Side-chain swaps in a nanobody against an Oleidesulfovibrio response regulator

The target is a response regulator receiver protein from Oleidesulfovibrio, possibly a single domain of it. The site is a largely helical surface with adjoining loops and strands, and it mixes threonines, hydrophobic side chains and charged residues, most of the last acidic.

Target sequence: MATILIADDDPVTRTTLSIMLEDEDHEVYEAADSAETLDLLETTEPHVVFMDMVLPDCEAGEGITRVRRAAPAVTIIAMTGQPDTARFSAMARDAGCKECLIKPFEKNRVLALTRKVLAARGHKV

Starting nanobody: QVQLQESGGGLVQAGGSLRLSCAASRSLRHFTSLNWYRQPPGMQRELVATITNDGSTKYADSVKGRFTISRDRARNTVYLQMNSLKPEDTGVYYCNARFETIAYSYRGEYWGQGTQVTVSS

All structures and binding outcomes here are computed, not measured. Numbering runs sequentially along each chain and follows no antibody scheme. Residues belong to the nanobody unless labelled as the target's, and CDR1 and CDR3 are its first and third binding loops. Each candidate is made from and compared with the working design, the best so far. At first this is the starting nanobody, which has no reliable modelled position on the target.

With Thr101→Ser and Tyr104→Asp, both in CDR3, predicted affinity comes out behind the working design. One swap removes a methyl group and the other trades an aromatic ring for a short acid. Neither design is placed reliably, so contacts cannot explain the difference.

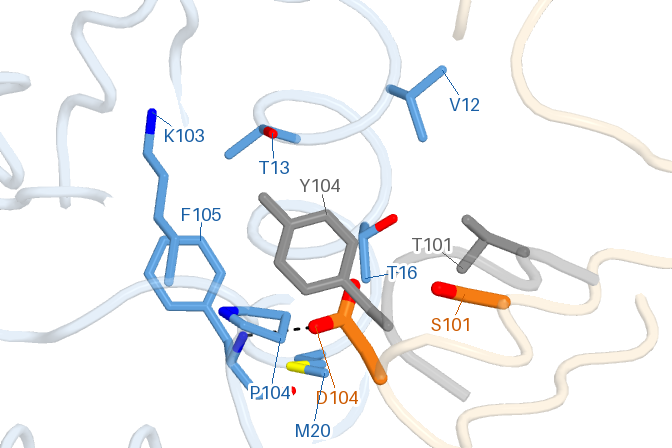
Tyr104→Asp and Thr101→Ser, with old side chains in gray, new ones in orange, and target residues including Val12, Thr13, Thr16 and Pro104 in blue. Dashes in these pictures mark polar contacts in a single prediction; some don't hold up in repeat predictions, and the text doesn't count them.

The model suggests that His30→Arg in CDR1 with Tyr106→Asp in CDR3 hinders recognition of the target. Two rings give way to charged groups, but the binding geometry remains uncertain and the effects cannot be separated.

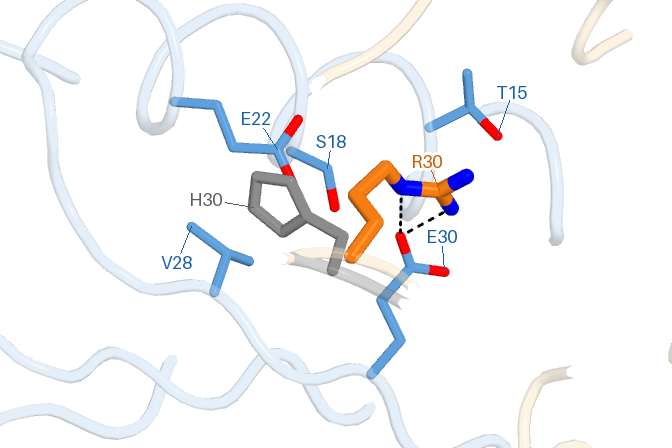
His30→Arg near target Ser18, Glu22 and Glu30, with the old binder superimposed on the new pose.

According to the structural model, Arg26→His in CDR1 with Tyr106→Trp decreases binding. The candidate gives up a positive charge and enlarges a ring, again without a dependable complex to interpret.

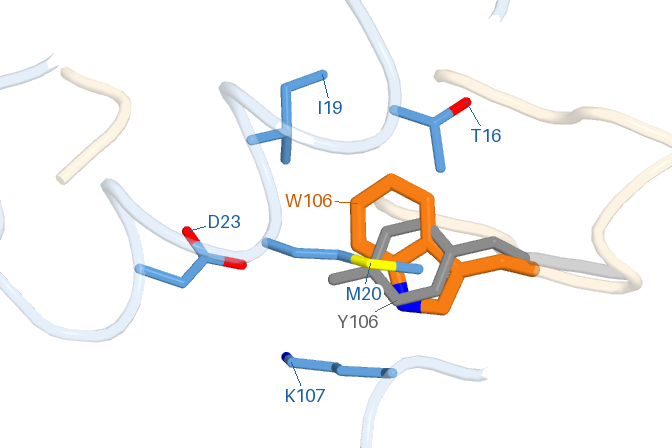
Tyr106→Trp with target Thr16, Ile19, Met20, Asp23 and Lys107.

Pairing Tyr104→Asp with Tyr110→Val seems to hurt predicted binding. CDR3 loses two aromatic side chains, and its placement is still unresolved. Both candidates carrying Asp104 fall behind, although neither tests that swap alone.

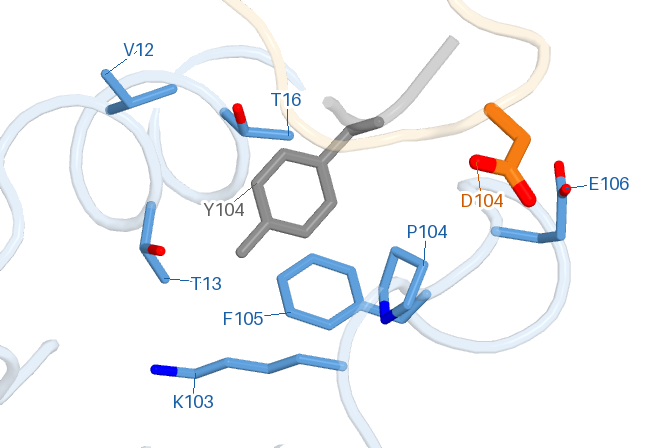
Tyr104→Asp with target Val12, Thr13, Thr16 and Lys103 through Glu106.

The Arg98→Asp candidate is judged far better than the working design in predicted binding. The nanobody now takes a well-defined position, yet Asp98, at the base of CDR3, makes no lasting contact with the target. The benefit is therefore probably indirect: a shorter side chain of opposite charge may change how the loop is presented. This candidate becomes the working design.

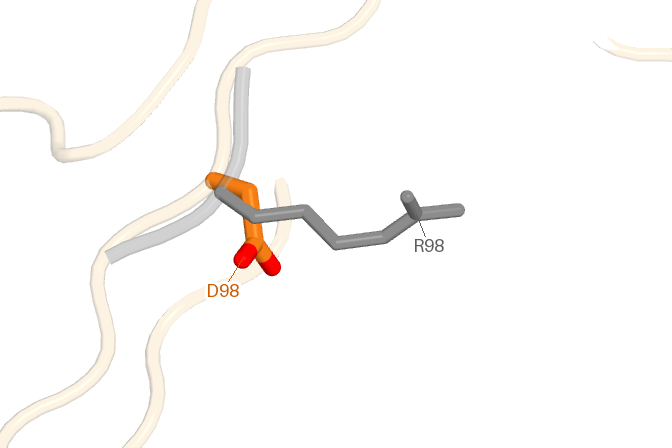
Arg98→Asp, with no target residue near enough to be shown.

Following Thr101→Val and Gly108→Leu in CDR3, the nanobody is expected to bind more tightly. Valine rests on target Thr16 as threonine does, with a methyl in place of the hydroxyl. Gly108 has no persistent partner, whereas Leu108 reaches target Ile19 and Asp23. Framework Gln1 also gains a backbone hydrogen bond to target Asp25. In exchange, Arg26 loses its salt bridge to target Asp23, and Tyr106 and Tyr110 stop packing against target Thr16 and Asp23, respectively. Added nonpolar contact plausibly outweighs these losses, though neither swap can be credited alone. Both are carried forward.

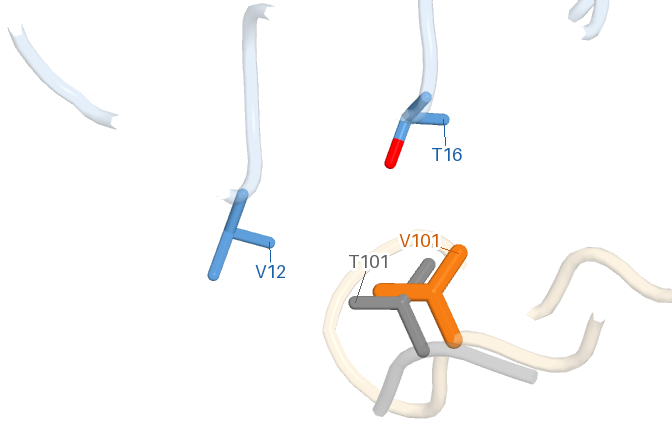
Thr101→Val beside target Val12 and Thr16.

The predicted affinity of the Ala103→Arg candidate comes out ahead of the working design. Ala103, in CDR3, only grazes target Pro104. The longer arginine forms a salt bridge with target Asp10 and lies against target Val12. A positive tip on a hydrocarbon stem appears well matched to an acid beside a nonpolar residue, and Arg103 joins the working design.

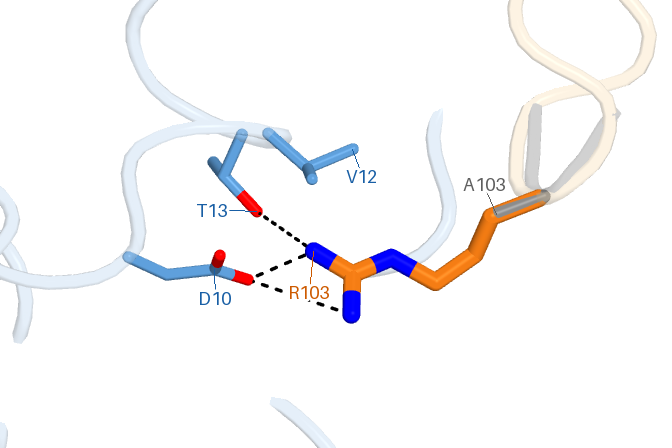
Ala103→Arg with target Asp10, Val12 and Thr13.

The model suggests that Phe99→Gly greatly hinders recognition. The CDR3 phenylalanine covers Thr15, Thr16 and Ile19 on the target helix, and without it the nanobody can no longer be placed with confidence. The ring probably anchors the loop, and the flexibility of glycine may add to the cost.

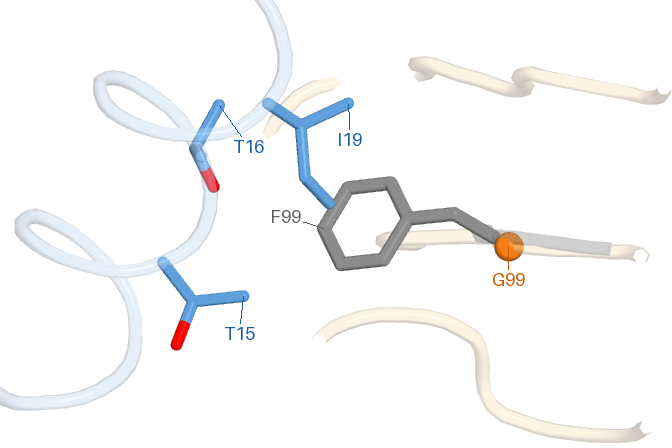
Phe99→Gly with target Thr15, Thr16 and Ile19.

In the structural model, Phe99→His sharply decreases binding. Histidine keeps the contact with target Ile19 but not those with target Thr15 and Thr16. Val101 also leaves target Thr16, while Tyr106 picks up target Ile19. A smaller, more polar ring seems unable to cover this face of the helix.

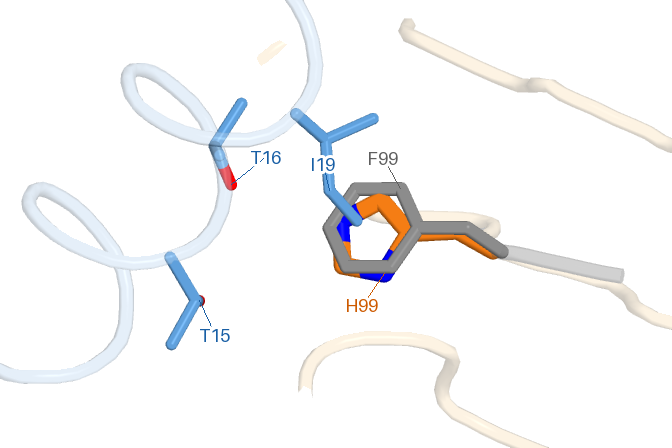
Phe99→His beside target Thr15, Thr16 and Ile19.

Leu108→Phe with Tyr110→Ser appears to hurt modelled binding. Phe108 still meets target Ile19 but lacks leucine's contact with target Asp23, and the short Ser110 does not replace tyrosine's hydrogen bond to that aspartate. The backbone bond between Gln1 and target Asp23 goes too. Arg26 trades its bonds to target Asp25 and the target Glu22 backbone for salt bridges with target Glu22 and Glu30, and His30 touches target Pro11. The loosened hold around target Asp23 may explain the decline, with each swap's share unknown.

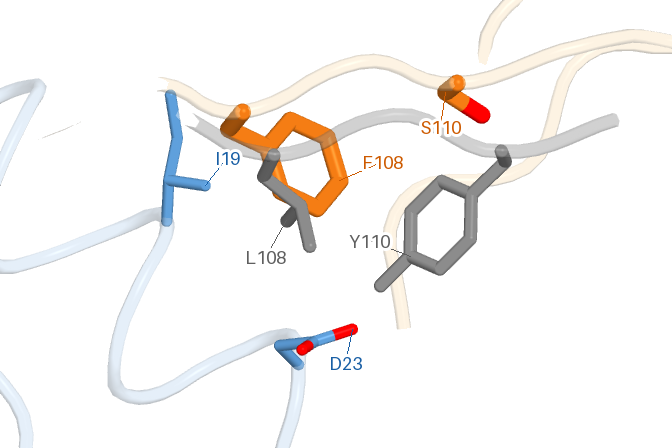
Leu108→Phe and Tyr110→Ser with target Ile19 and Asp23.

Set against the working design, Arg29→Ser is judged far worse in computed binding. Arg29, in CDR1, forms salt bridges with target Glu22 and Glu30, while serine merely brushes target Thr15. Arg26 takes over both glutamates and His30 gains target Pro11, but Arg26 releases the backbone of target Glu22, and Gln1 loses its hydrogen bonds to target Asp23 and Asp25. Supplying the charge from another position apparently comes at the expense of the neighbouring interface.

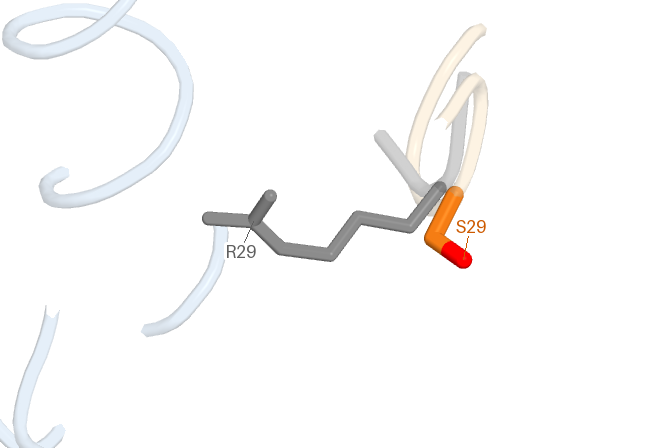
Arg29→Ser, with the old binder superimposed on the new pose and no target residue near enough to be shown.

After Arg103→Phe and Leu108→His, the nanobody is expected to bind much less tightly. Phe103 settles on target Pro104, giving up the salt bridge to target Asp10 and the contact with target Val12. His108 loses target Ile19 and scarcely reaches target Asp23. Arg26 moves from target Asp25 toward target Ile19, Glu22 and Glu30, and Gln1 loses its backbone bond to target Asp23. A charge pair and a hydrophobic contact disappear together, so either swap or both could be responsible.

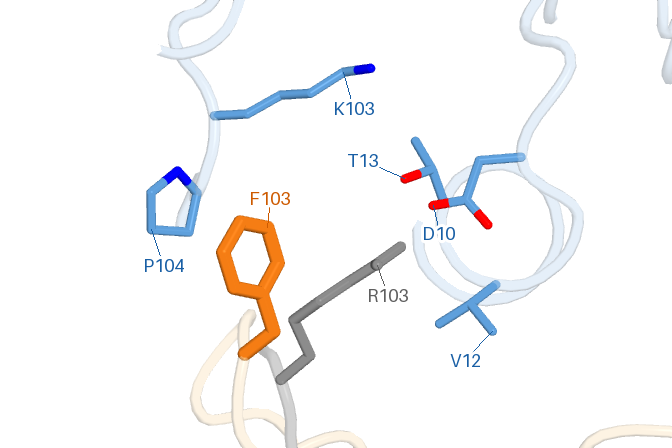
Arg103→Phe with target Asp10, Val12, Thr13, Lys103 and Pro104.

With Tyr104→Phe, predicted affinity comes out behind the working design. Both rings sit among target Val12, Thr13, Thr16, Pro104 and Phe105, but only tyrosine hydrogen-bonds to target Thr13. Since the swap removes just the hydroxyl, that bond is the likeliest cause. Arg103 also slips off target Val12, and Arg26 loses its bond to the target Glu22 backbone while gaining packing against target Asp25.

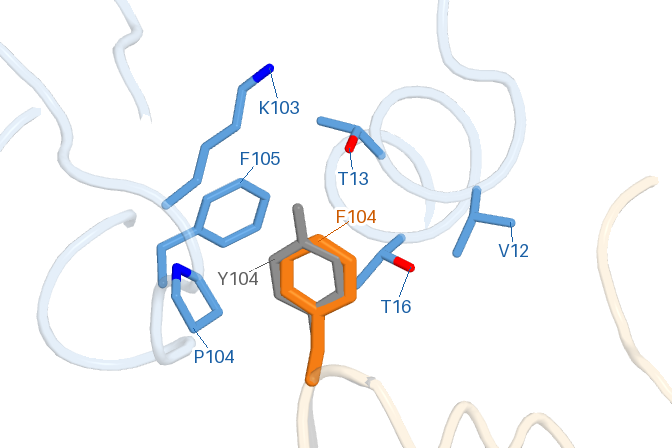
Tyr104→Phe among target Val12, Thr13, Thr16, Pro104 and Phe105.

The model suggests that Tyr104→Glu with Tyr106→Ile severely hinders recognition. In the working design, Tyr104 lies between the target's helix and loop, and Tyr106 leans on target Met20 and Lys107. The candidate has no dependable binding geometry. A carboxylate is probably a poor substitute for a ring in the partly nonpolar surroundings of position 104, although the change at 106 may contribute.

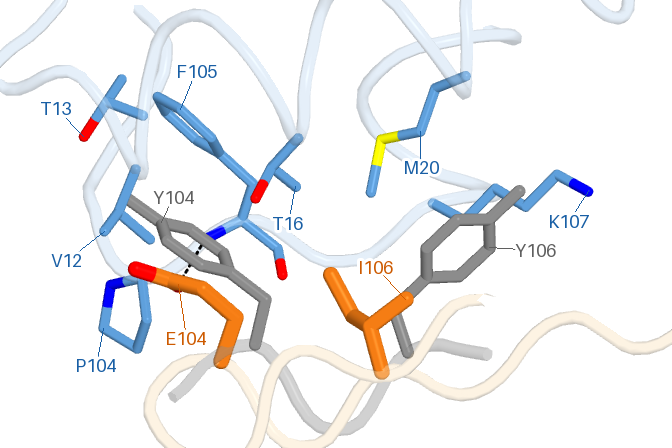
Tyr104→Glu and Tyr106→Ile with target Thr13, Thr16, Met20, Phe105 and Lys107.

According to the structural model, Phe99→Met greatly decreases binding. Like histidine, methionine retains only target Ile19, and Val101 again loses target Thr16. The Gln1 bond to target Asp25 also disappears. Taken with glycine and histidine, this suggests that neither hydrophobicity nor a ring is sufficient, and that position 99 needs a broad, flat, nonpolar face.

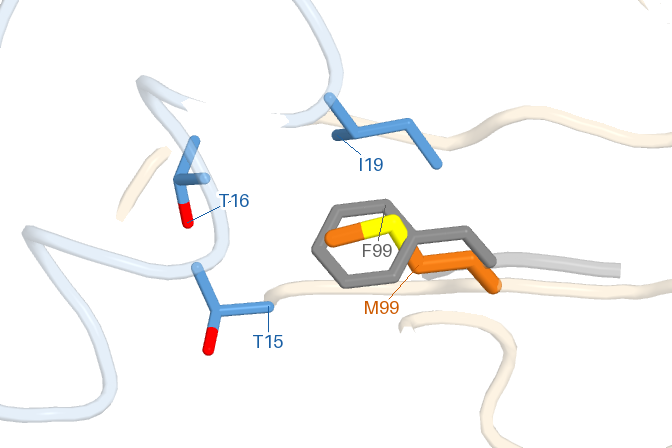
Phe99→Met with target Thr15, Thr16 and Ile19.

Combining Tyr104→Phe with Leu108→Met seems to hurt predicted binding badly. Phe104 again keeps its packing but lacks the bond to target Thr13, and Met108 touches target Ile19 and Asp23 as leucine does. However, Phe31 in CDR1 loses target Ile19 and Val101 loses target Thr16. The drop exceeds that of Tyr104→Phe alone, which implies an added cost from methionine in this setting, perhaps because branched leucine better supports the surrounding packing.

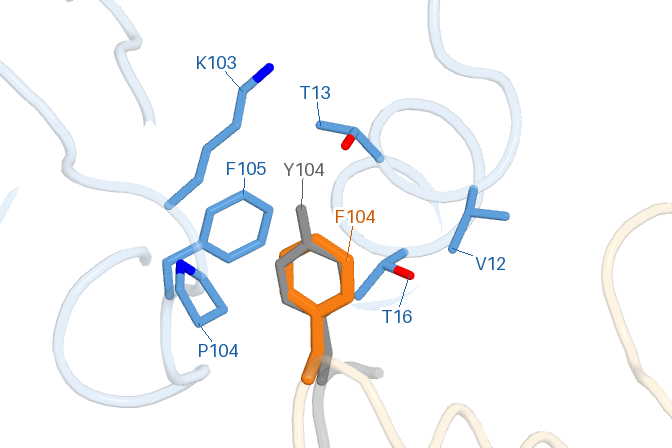
Tyr104→Phe with target Val12, Thr13, Thr16 and Lys103 through Phe105.

The His30→Arg candidate is judged worse than the working design in predicted binding. His30 rests on target Thr15 and Ile19 and hydrogen-bonds to target Glu30. Arg30 lies along target Ser18, Ile19 and Glu22 and forms salt bridges with target Glu22 and Glu30, but Arg29 loses those same bridges. The new charge appears to displace its neighbour, while the position also gives up target Thr15.

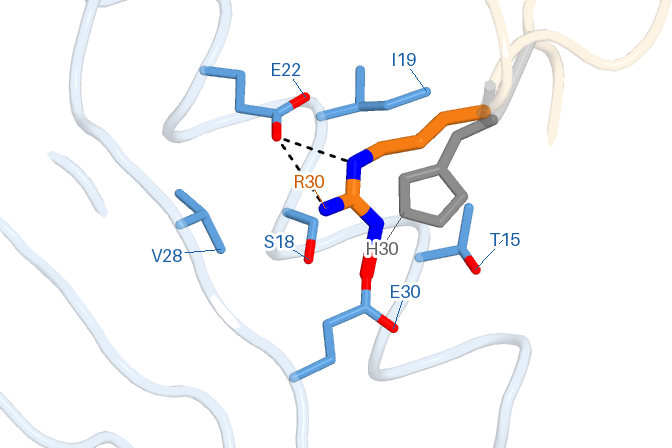
His30→Arg with target Thr15, Ser18, Ile19, Glu22 and Glu30.

Following Tyr104→Arg, the nanobody is expected to bind far less tightly. The ring that packs between target Val12 and Phe105 and bonds to target Thr13 is gone, and no reliable complex emerges. Candidates with aspartate or glutamate here also fall behind, albeit alongside other swaps, so this part of the target seems to prefer a neutral aromatic to either charge.

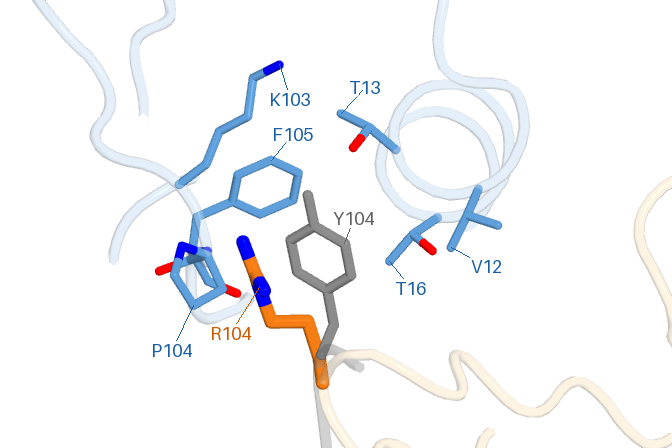
Tyr104→Arg superimposed on the earlier design's pose, with target Val12, Thr13, Thr16, Pro104 and Phe105.

The best design overall carries Arg98→Asp, Thr101→Val, Ala103→Arg and Gly108→Leu. Its predicted binding is far better than that of the starting nanobody, and its interface is modelled with confidence.

Final nanobody: QVQLQESGGGLVQAGGSLRLSCAASRSLRHFTSLNWYRQPPGMQRELVATITNDGSTKYADSVKGRFTISRDRARNTVYLQMNSLKPEDTGVYYCNADFEVIRYSYRLEYWGQGTQVTVSS

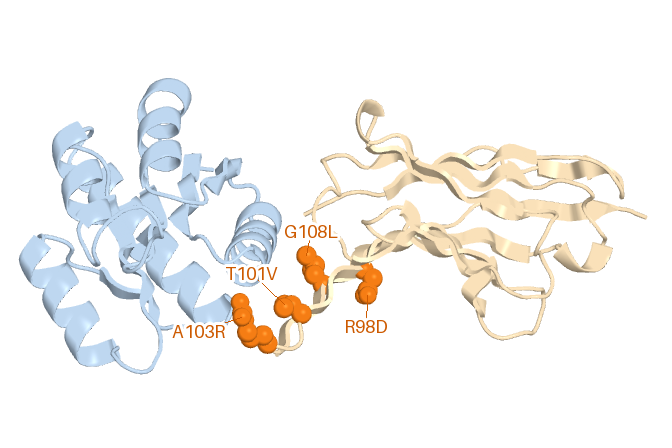
The whole final complex, with the target in pale blue, the binder in pale orange and side chains that differ from the start as orange spheres.

Against this target, the predictions favor a nonpolar centre over the helix, flanked by well-placed positive charges. The centre calls for phenylalanine at 99, across target Thr15, Thr16 and Ile19, and tyrosine at 104, with its hydroxyl directed at target Thr13. Branched, nonpolar Val101 and Leu108 are favored as a pair, while His30, Phe31, Tyr106 and Tyr110 add contacts around them. On the flanks, Arg29 pairs with target Glu22 and Glu30, and Arg103 with target Asp10. Aspartate is strongly preferred to arginine at 98, despite having no stable partner on the target. The predictions disfavor smaller or more flexible residues at 99, charge or loss of the hydroxyl at 104, removal of the flanking arginines, and an arginine at 30 that competes for acids already engaged.